The target is a thioredoxin-like fold domain-containing protein from Brachyspira, and the sequence shown may be one domain of it.

Target sequence: MFFNNNKKSQCNCGGSCQTSSEENARIKILGTGCNNCKKLEENTLKALKDMGINLTVGHVYDIEKIASYGVISTPSLVLDENVLSYGKVLNKDEIIELLKDKL

The binder is a 119-residue nanobody (VHH), which starts as: QVQLVESGGGLVQPGGSLRLSCAASGFTVSDYNMYWVRQAPGKGPEWLSHMSSGSGSTKYTDSVKGRFTISRDNAKNTLYLQMNSLKPDDTAVYYCVAFAEGDNDTFYWGQGTQVTVSS

Numbering runs sequentially along each chain and follows no antibody scheme. All structures and binding effects here are computed; none is measured.

The site on the target combines a largely helical stretch, I63 to Y69, with loops around T32, G70 to P75 and G87 to V89. In the starting design, binder residues F99, N104, D105 and F107 of CDR3 meet the loops, with F99 and F107 also reaching the helix. Binder Y35, in CDR1, and framework residues P45 and W47 lie against that helix, while framework W109 meets target G70 to I72.

Every swap is in the binder, and each mutant is built on and compared with the best design so far.

## Mutant 1: T106N

From what the model says, T106N likely diminishes binding. Binder T106, in CDR3, only grazes target I72 and S73, and with asparagine there the complex cannot be modelled reliably. Such light contact explains little, though a more polar side chain may be a poor neighbour for I72. Threonine stays.

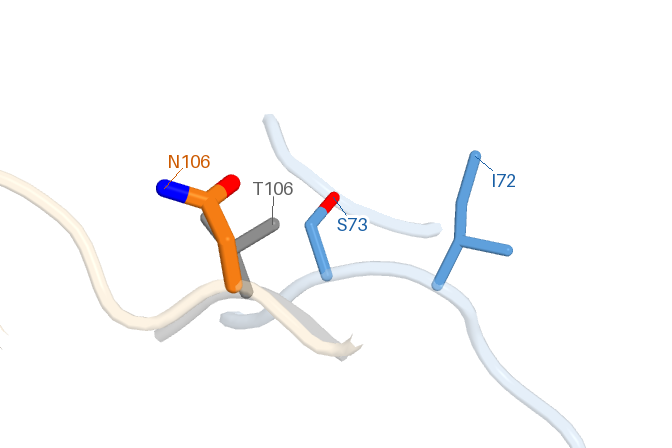
T106N laid onto the earlier pose beside target I72 and S73, with the old side chain gray, the new one orange and target residues blue. Dashes in these pictures mark polar contacts in a single prediction; a bond that most other predictions lack is treated as absent in the text.

## Mutant 2: D105G

D105G, modelled against the target: probable impairment. Binder D105, in CDR3, rests against target T32 and T74 and hydrogen-bonds to both, through side-chain and backbone atoms. The glycine mutant has no dependable pose. Losing the carboxylate presumably removes part of that network, and glycine may also loosen the loop. The swap is dropped.

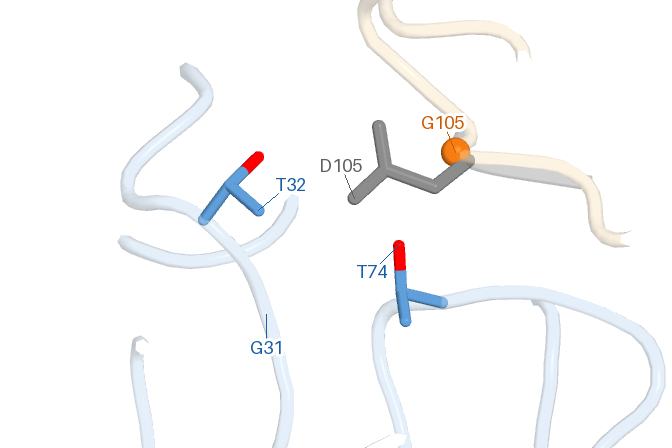
D105G with target G31, T32 and T74.

## Mutant 3: D105E

The D105E variant of the binder is predicted to lose affinity, and its position on the target is uncertain. Glutamate keeps the negative charge but carries it one methylene farther out. Hydrogen bonds are sensitive to distance and angle, so the reach of aspartate toward target T32 and T74 probably matters. D105 stays.

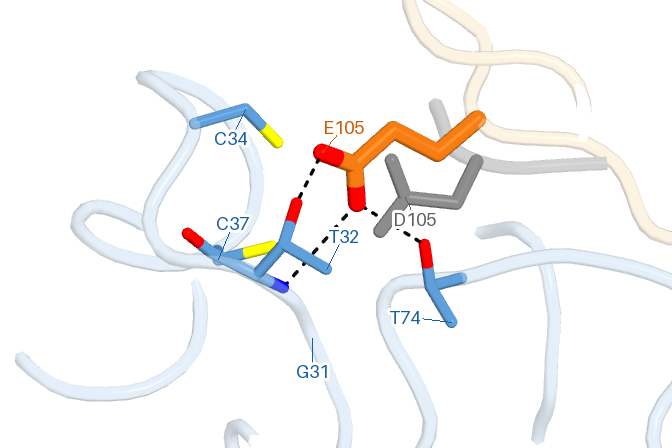
D105E with target G31, T32, C34, C37 and T74.

## Mutant 4: K59I

According to the model, K59I likely has no real effect on binding. Binder K59, in CDR2, brushes target E64, whereas isoleucine makes no lasting contact. The pose shifts: binder Y35 leaves target E64, and binder P45 and W47 lose their packing and backbone hydrogen bond, respectively, with target S68. The contacts do not explain why these losses cost so little. With no gain, lysine stays.

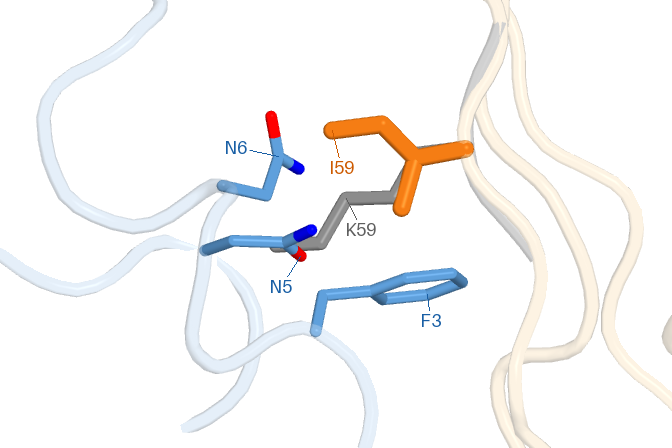
K59I with the old binder laid onto the new pose, shown with target F3, N5 and N6.

## Mutant 5: F99Y

F99Y, computed with the target: probable impairment. Binder F99, in CDR3, lies against target T32 and I63, and the tyrosine mutant yields no reliable pose. The added hydroxyl needs both room and a hydrogen-bond partner, and this spot may lack either one. The swap is not kept.

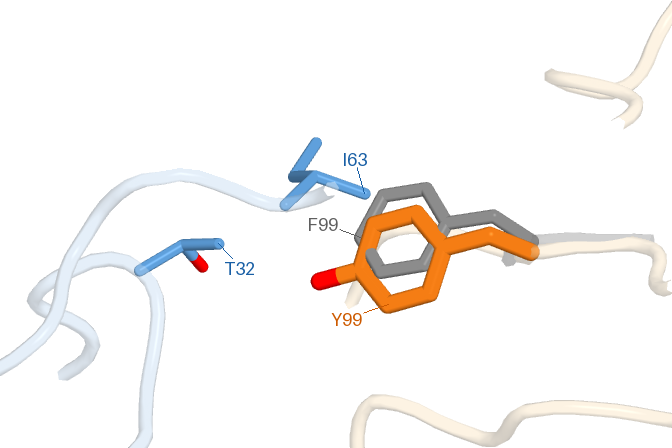
F99Y with target T32 and I63.

## Mutant 6: F107H

The F107H variant is predicted to lose a great deal of affinity. Binder F107, in CDR3, sits in a hydrophobic patch formed by target I63, I66, A67, V71 and I72, and its backbone hydrogen-bonds to that of I72. With histidine, the model settles on no clear arrangement. A smaller, polar ring plausibly covers the patch less well and costs more to bury. F107 stays.

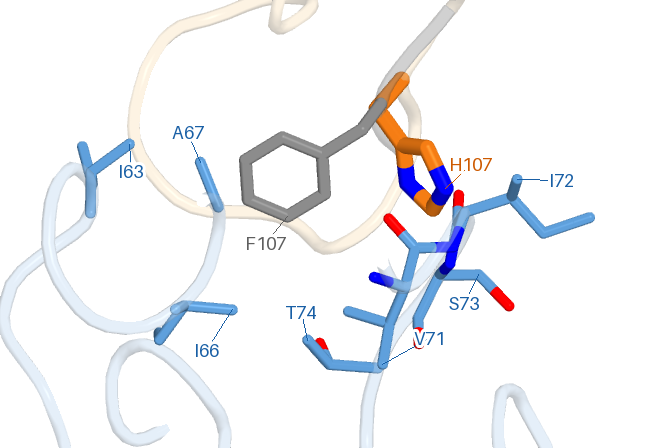
F107H laid onto the earlier pose, among target I63, I66, A67, V71 and I72.

## Mutant 7: F99L

From what the model says, F99L likely weakens binding, and the pose becomes uncertain. Leucine is hydrophobic but lacks the flat face that phenylalanine offers target T32 and I63. Read alongside F99Y, this suggests that the position favors the shape of an unsubstituted ring. Phenylalanine remains.

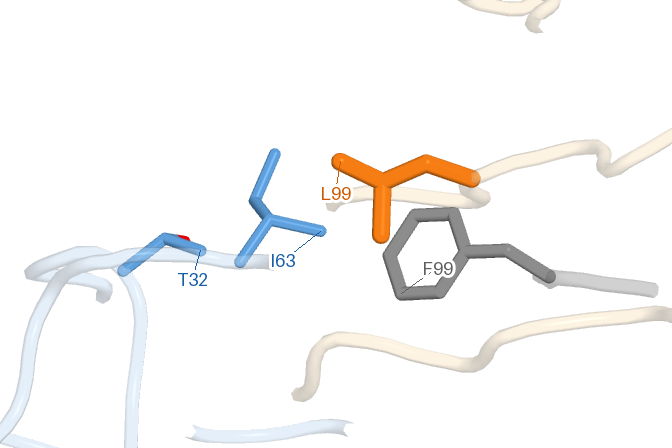
F99L with target T32 and I63.

## Mutant 8: F107Y

F107Y, modelled against the target: probable severe impairment. No trustworthy pose emerges. Tyrosine preserves the ring but would bring a hydroxyl toward the nonpolar side chains of target I63, I66 and V71. As with histidine, the likely lesson is that this patch tolerates polar atoms poorly. The swap is dropped.

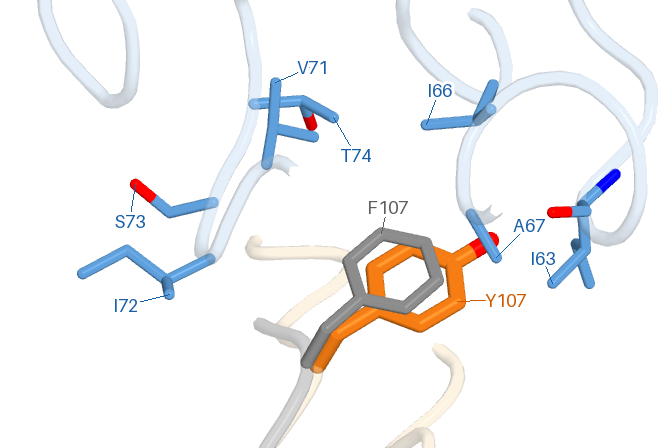
F107Y laid onto the earlier pose, among target I63, I66, A67, V71 and I72.

## Mutant 9: G102I, D105N and F107I

The variant carrying G102I, D105N and F107I is expected to lose much of its affinity, and it cannot be placed reliably. All three are in CDR3. Binder G102, which just skims target C34, gains bulk; D105 loses its charge beside target T32 and T74; and F107 trades its ring for a branched chain. This mutant alone cannot apportion the blame, and none of the swaps is kept.

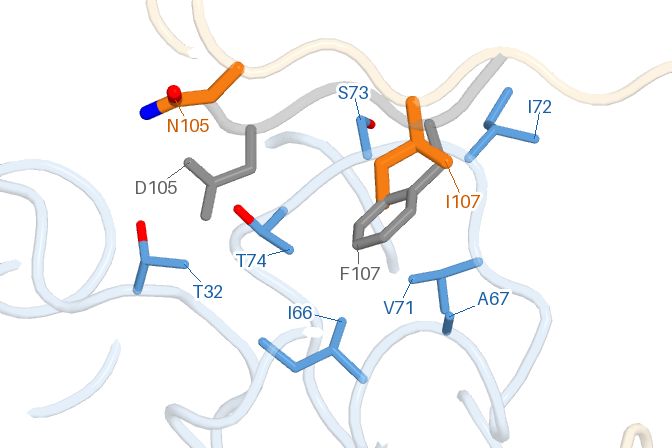
D105N and F107I laid onto the earlier pose, with target T32, I66, A67, V71, I72 and T74.

## Mutant 10: D105L

The model indicates that D105L likely diminishes binding sharply, leaving no well-defined complex. Leucine branches much as aspartate does, but its side chain cannot hydrogen-bond. It would probably leave the polar groups of target T32 and T74 covered and unsatisfied. Aspartate stays.

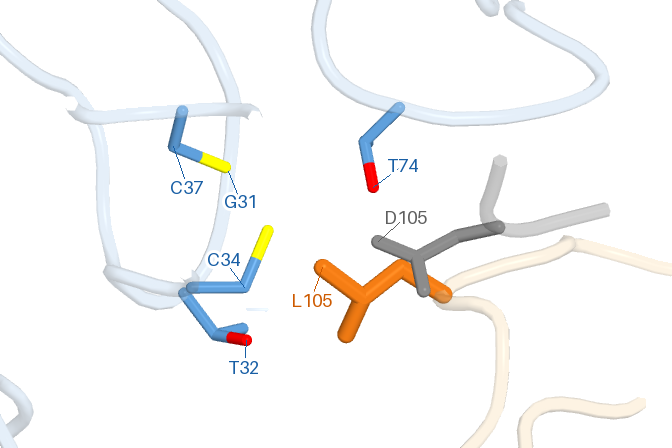
D105L with target G31, T32, C34, C37 and T74.

## Mutant 11: Y35W, N104L and F107L

Y35W, N104L and F107L, computed together on the target: probable severe impairment. Tryptophan enlarges binder Y35, which lies on target I63 and E64. Leucine at 104 cannot make the side-chain hydrogen bonds available to asparagine, which links to target N36 and the G87 backbone. Leucine at 107 takes the ring off the hydrophobic patch. The pose is unresolved and the effects cannot be separated, so all three are dropped.

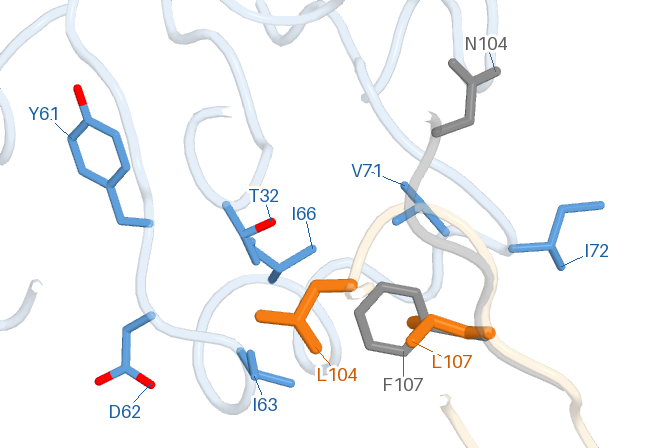
F107L and N104L laid onto the earlier pose, with target T32, I63, I66, V71 and I72.

## Mutant 12: D105V

The D105V variant is predicted to lose affinity, with no convincing pose. Valine, like leucine, offers target T32 and T74 no side-chain hydrogen bonds, which probably accounts for the loss. The contacts do not show why it is penalized less than leucine. D105 remains.

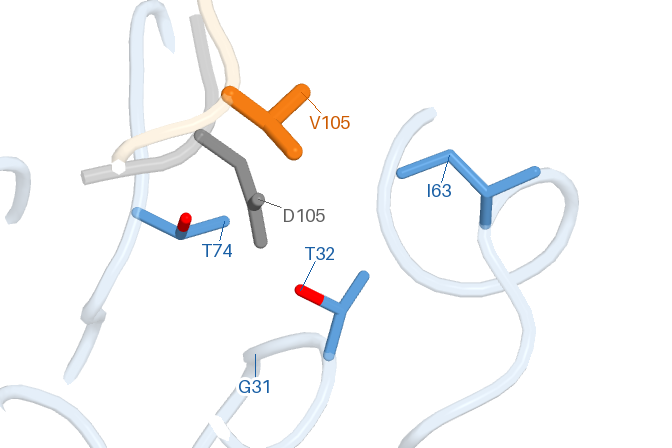
D105V with target G31, T32, I63 and T74.

## Mutant 13: S57T, E101P and F107L

From what the model says, S57T with E101P and F107L likely diminishes binding greatly. Binder S57, in CDR2, has no stable contact, and E101, in CDR3, only grazes target T32, though proline could bend that loop. The mutant's placement is uncertain. F107L is a natural suspect, since every mutant lacking F107 has fared badly, but it is not tested alone. None is carried forward.

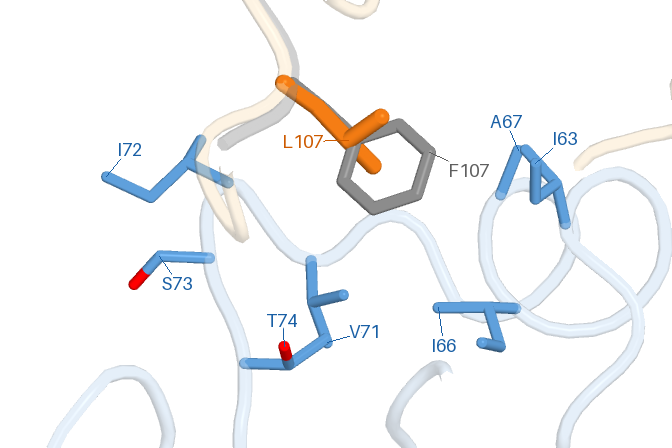
F107L laid onto the earlier pose, among target I63, I66, A67, V71 and I72.

## Mutant 14: D105N

D105N, modelled alone against the target: probable severe impairment. Asparagine nearly matches aspartate in size, yet gives no reliable pose. It replaces a hydrogen-bond acceptor with a donor and removes the charge. Together with D105E, this suggests that target T32 and T74 favor a carboxylate at just the reach of aspartate. This swap could also account for the loss in mutant 9. It is dropped.

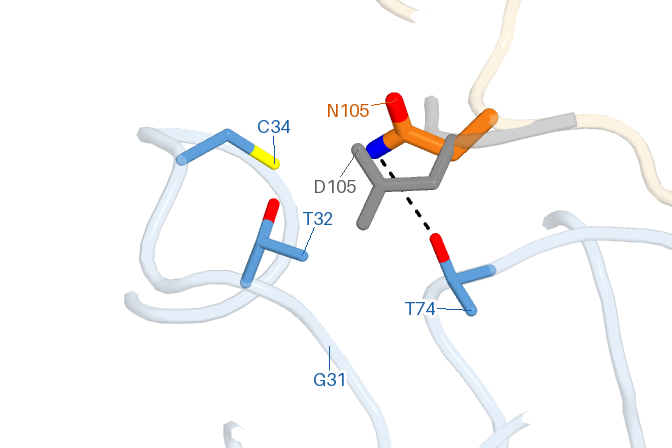
D105N with target G31, T32, C34 and T74.

## Mutant 15: T106I

The T106I variant is predicted to gain affinity. Isoleucine brushes target I72 and S73 just as threonine does, so no new contact explains the gain. It keeps the beta branch of threonine and is more hydrophobic, while asparagine, which fared worse, has neither trait. It may steady the backbone between binder D105 and F107, or better suit target I72. This becomes the best design so far.

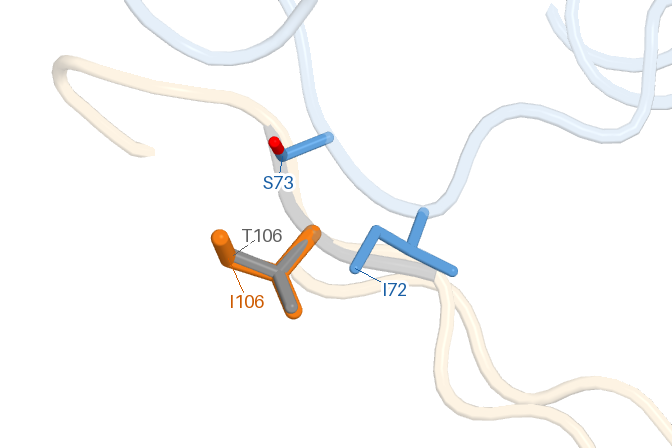
T106I beside target I72 and S73.

## Mutant 16: E101A

According to the model, E101A likely enhances binding. Glutamate at this CDR3 position only grazes target T32, and alanine only grazes target N6, so the contacts leave the gain unexplained. Removing a flexible, charged side chain with no firm target partner may lower the cost of forming the interface. E101A is carried forward with T106I.

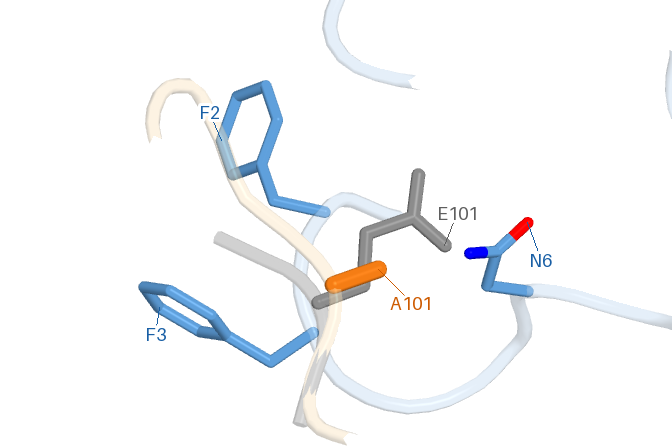
E101A with the old binder laid onto the new pose, shown with target F2, F3 and N6.

## Mutant 17: A101S, G102D and D105F

A101S, G102D and D105F, computed together on the target: probable severe impairment. Binder A101 barely reaches target N6 and G102 has no lasting contact, whereas D105 holds the hydrogen bonds to target T32 and T74. No dependable pose results. D105F is the likeliest cause, given the other replacements there, but the accompanying swaps could contribute. All three are discarded.

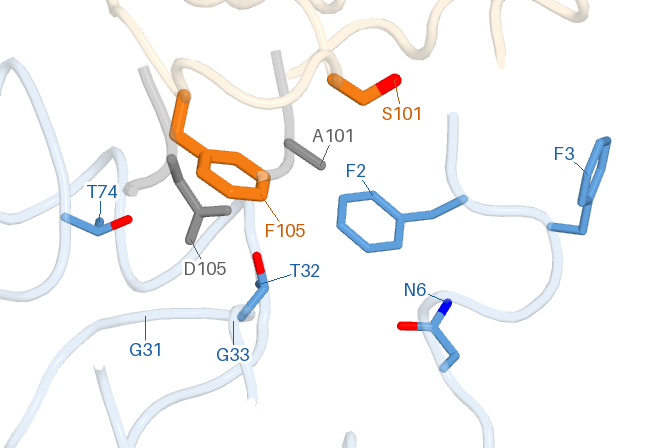
D105F and A101S with target F3, N6, G31, T32, G33 and T74.

## Mutant 18: N33D, S53A and N104F

The variant with N33D, S53A and N104F is predicted to gain affinity. Binder position 33, in CDR1, loses a faint contact with target K8, and position 53, in CDR2, has no steady contact before or after. At 104, asparagine's hydrogen bonds to target N36 and G87 and its contact with T74 give way to a ring resting on N36, P75, G87, K88 and V89.

Elsewhere, binder K59 forms a salt bridge with target E64, and binder D105 loses a backbone hydrogen bond to target T74. The broader packing at 104 is a plausible source of the gain, though no mutant isolates it. Leucine there came with other swaps, so it offers no clean comparison. All three join the best design so far.

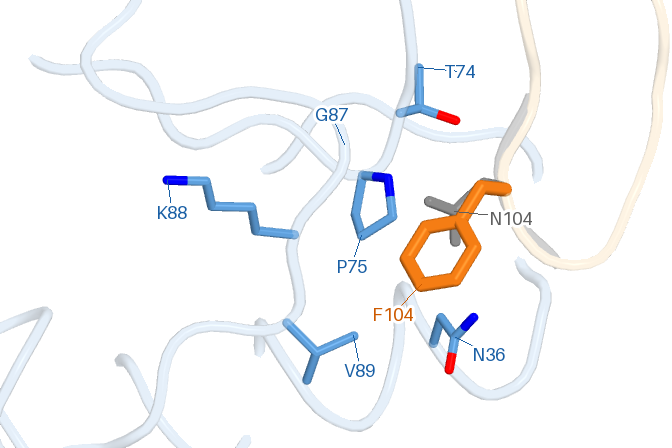
N104F with target N36, T74, P75, G87, K88 and V89.

## Mutant 19: Y35M

From what the model says, Y35M likely enhances binding. Methionine keeps tyrosine's contacts with target I63 and E64 and also reaches A67. Binder D33 now meets target I63, and binder H50, in CDR2, rests against and hydrogen-bonds to target E64, while binder F107 loses contact with target V71. A slimmer, flexible side chain may let the binder settle closer on the helix. The swap is kept.

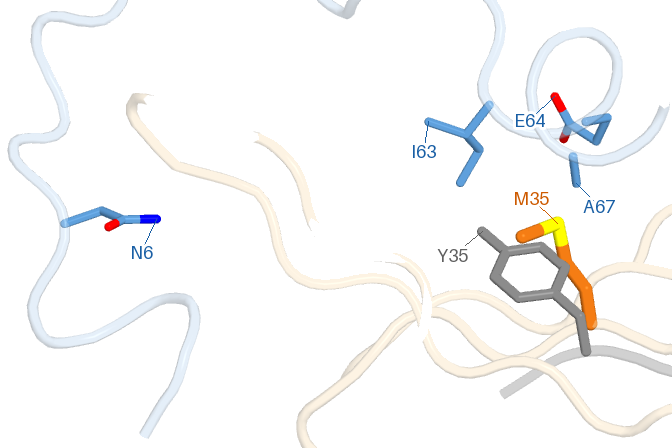
Y35M with target N6, I63, E64 and A67.

## The final design

The best design overall is mutant 19, carrying N33D, Y35M, S53A, E101A, N104F and T106I. It is predicted to bind far better than the start, with a confidently modelled interface.

Final sequence: QVQLVESGGGLVQPGGSLRLSCAASGFTVSDYDMMWVRQAPGKGPEWLSHMSAGSGSTKYTDSVKGRFTISRDNAKNTLYLQMNSLKPDDTAVYYCVAFAAGDFDIFYWGQGTQVTVSS

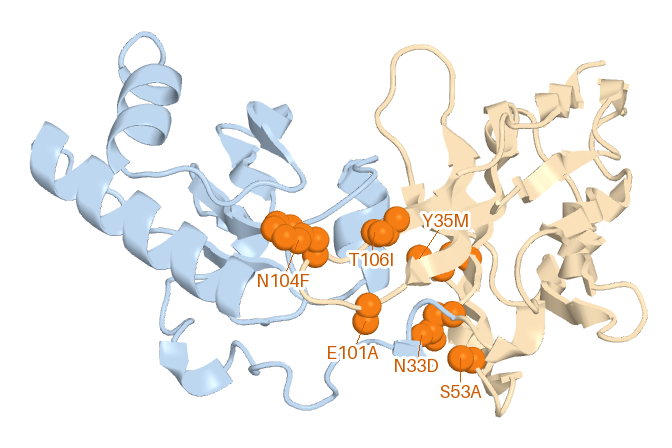
The whole final complex, with the target pale blue, the binder pale orange and side chains that differ from the start as orange spheres.

## What this target wants

The predictions favor an interface built on three CDR3 side chains. Binder position 105 calls for aspartate, hydrogen-bonded to target T32 and T74. Position 107 calls for phenylalanine on target I63, I66, A67 and I72, and position 99 for phenylalanine against target T32 and I63.

Around that core, the predictions favor flexible, nonpolar methionine at binder 35, isoleucine at 106 and alanine at 101. Phenylalanine at 104, lying between target N36 and V89, is favored as part of a group of swaps. In the final model, binder H50 and K59 supply polar partners for target E64, although replacing K59 earlier made little difference. Framework P45 and W47 meet target S68, and framework W109 meets target G70 and V71, but these positions are untested.

The predictions argue against replacing binder D105, even with glutamate or asparagine, against polar rings at 107, against tyrosine or leucine at 99, and against asparagine at 106. The modelled gains come from refining the surroundings while leaving F99, D105 and F107 intact.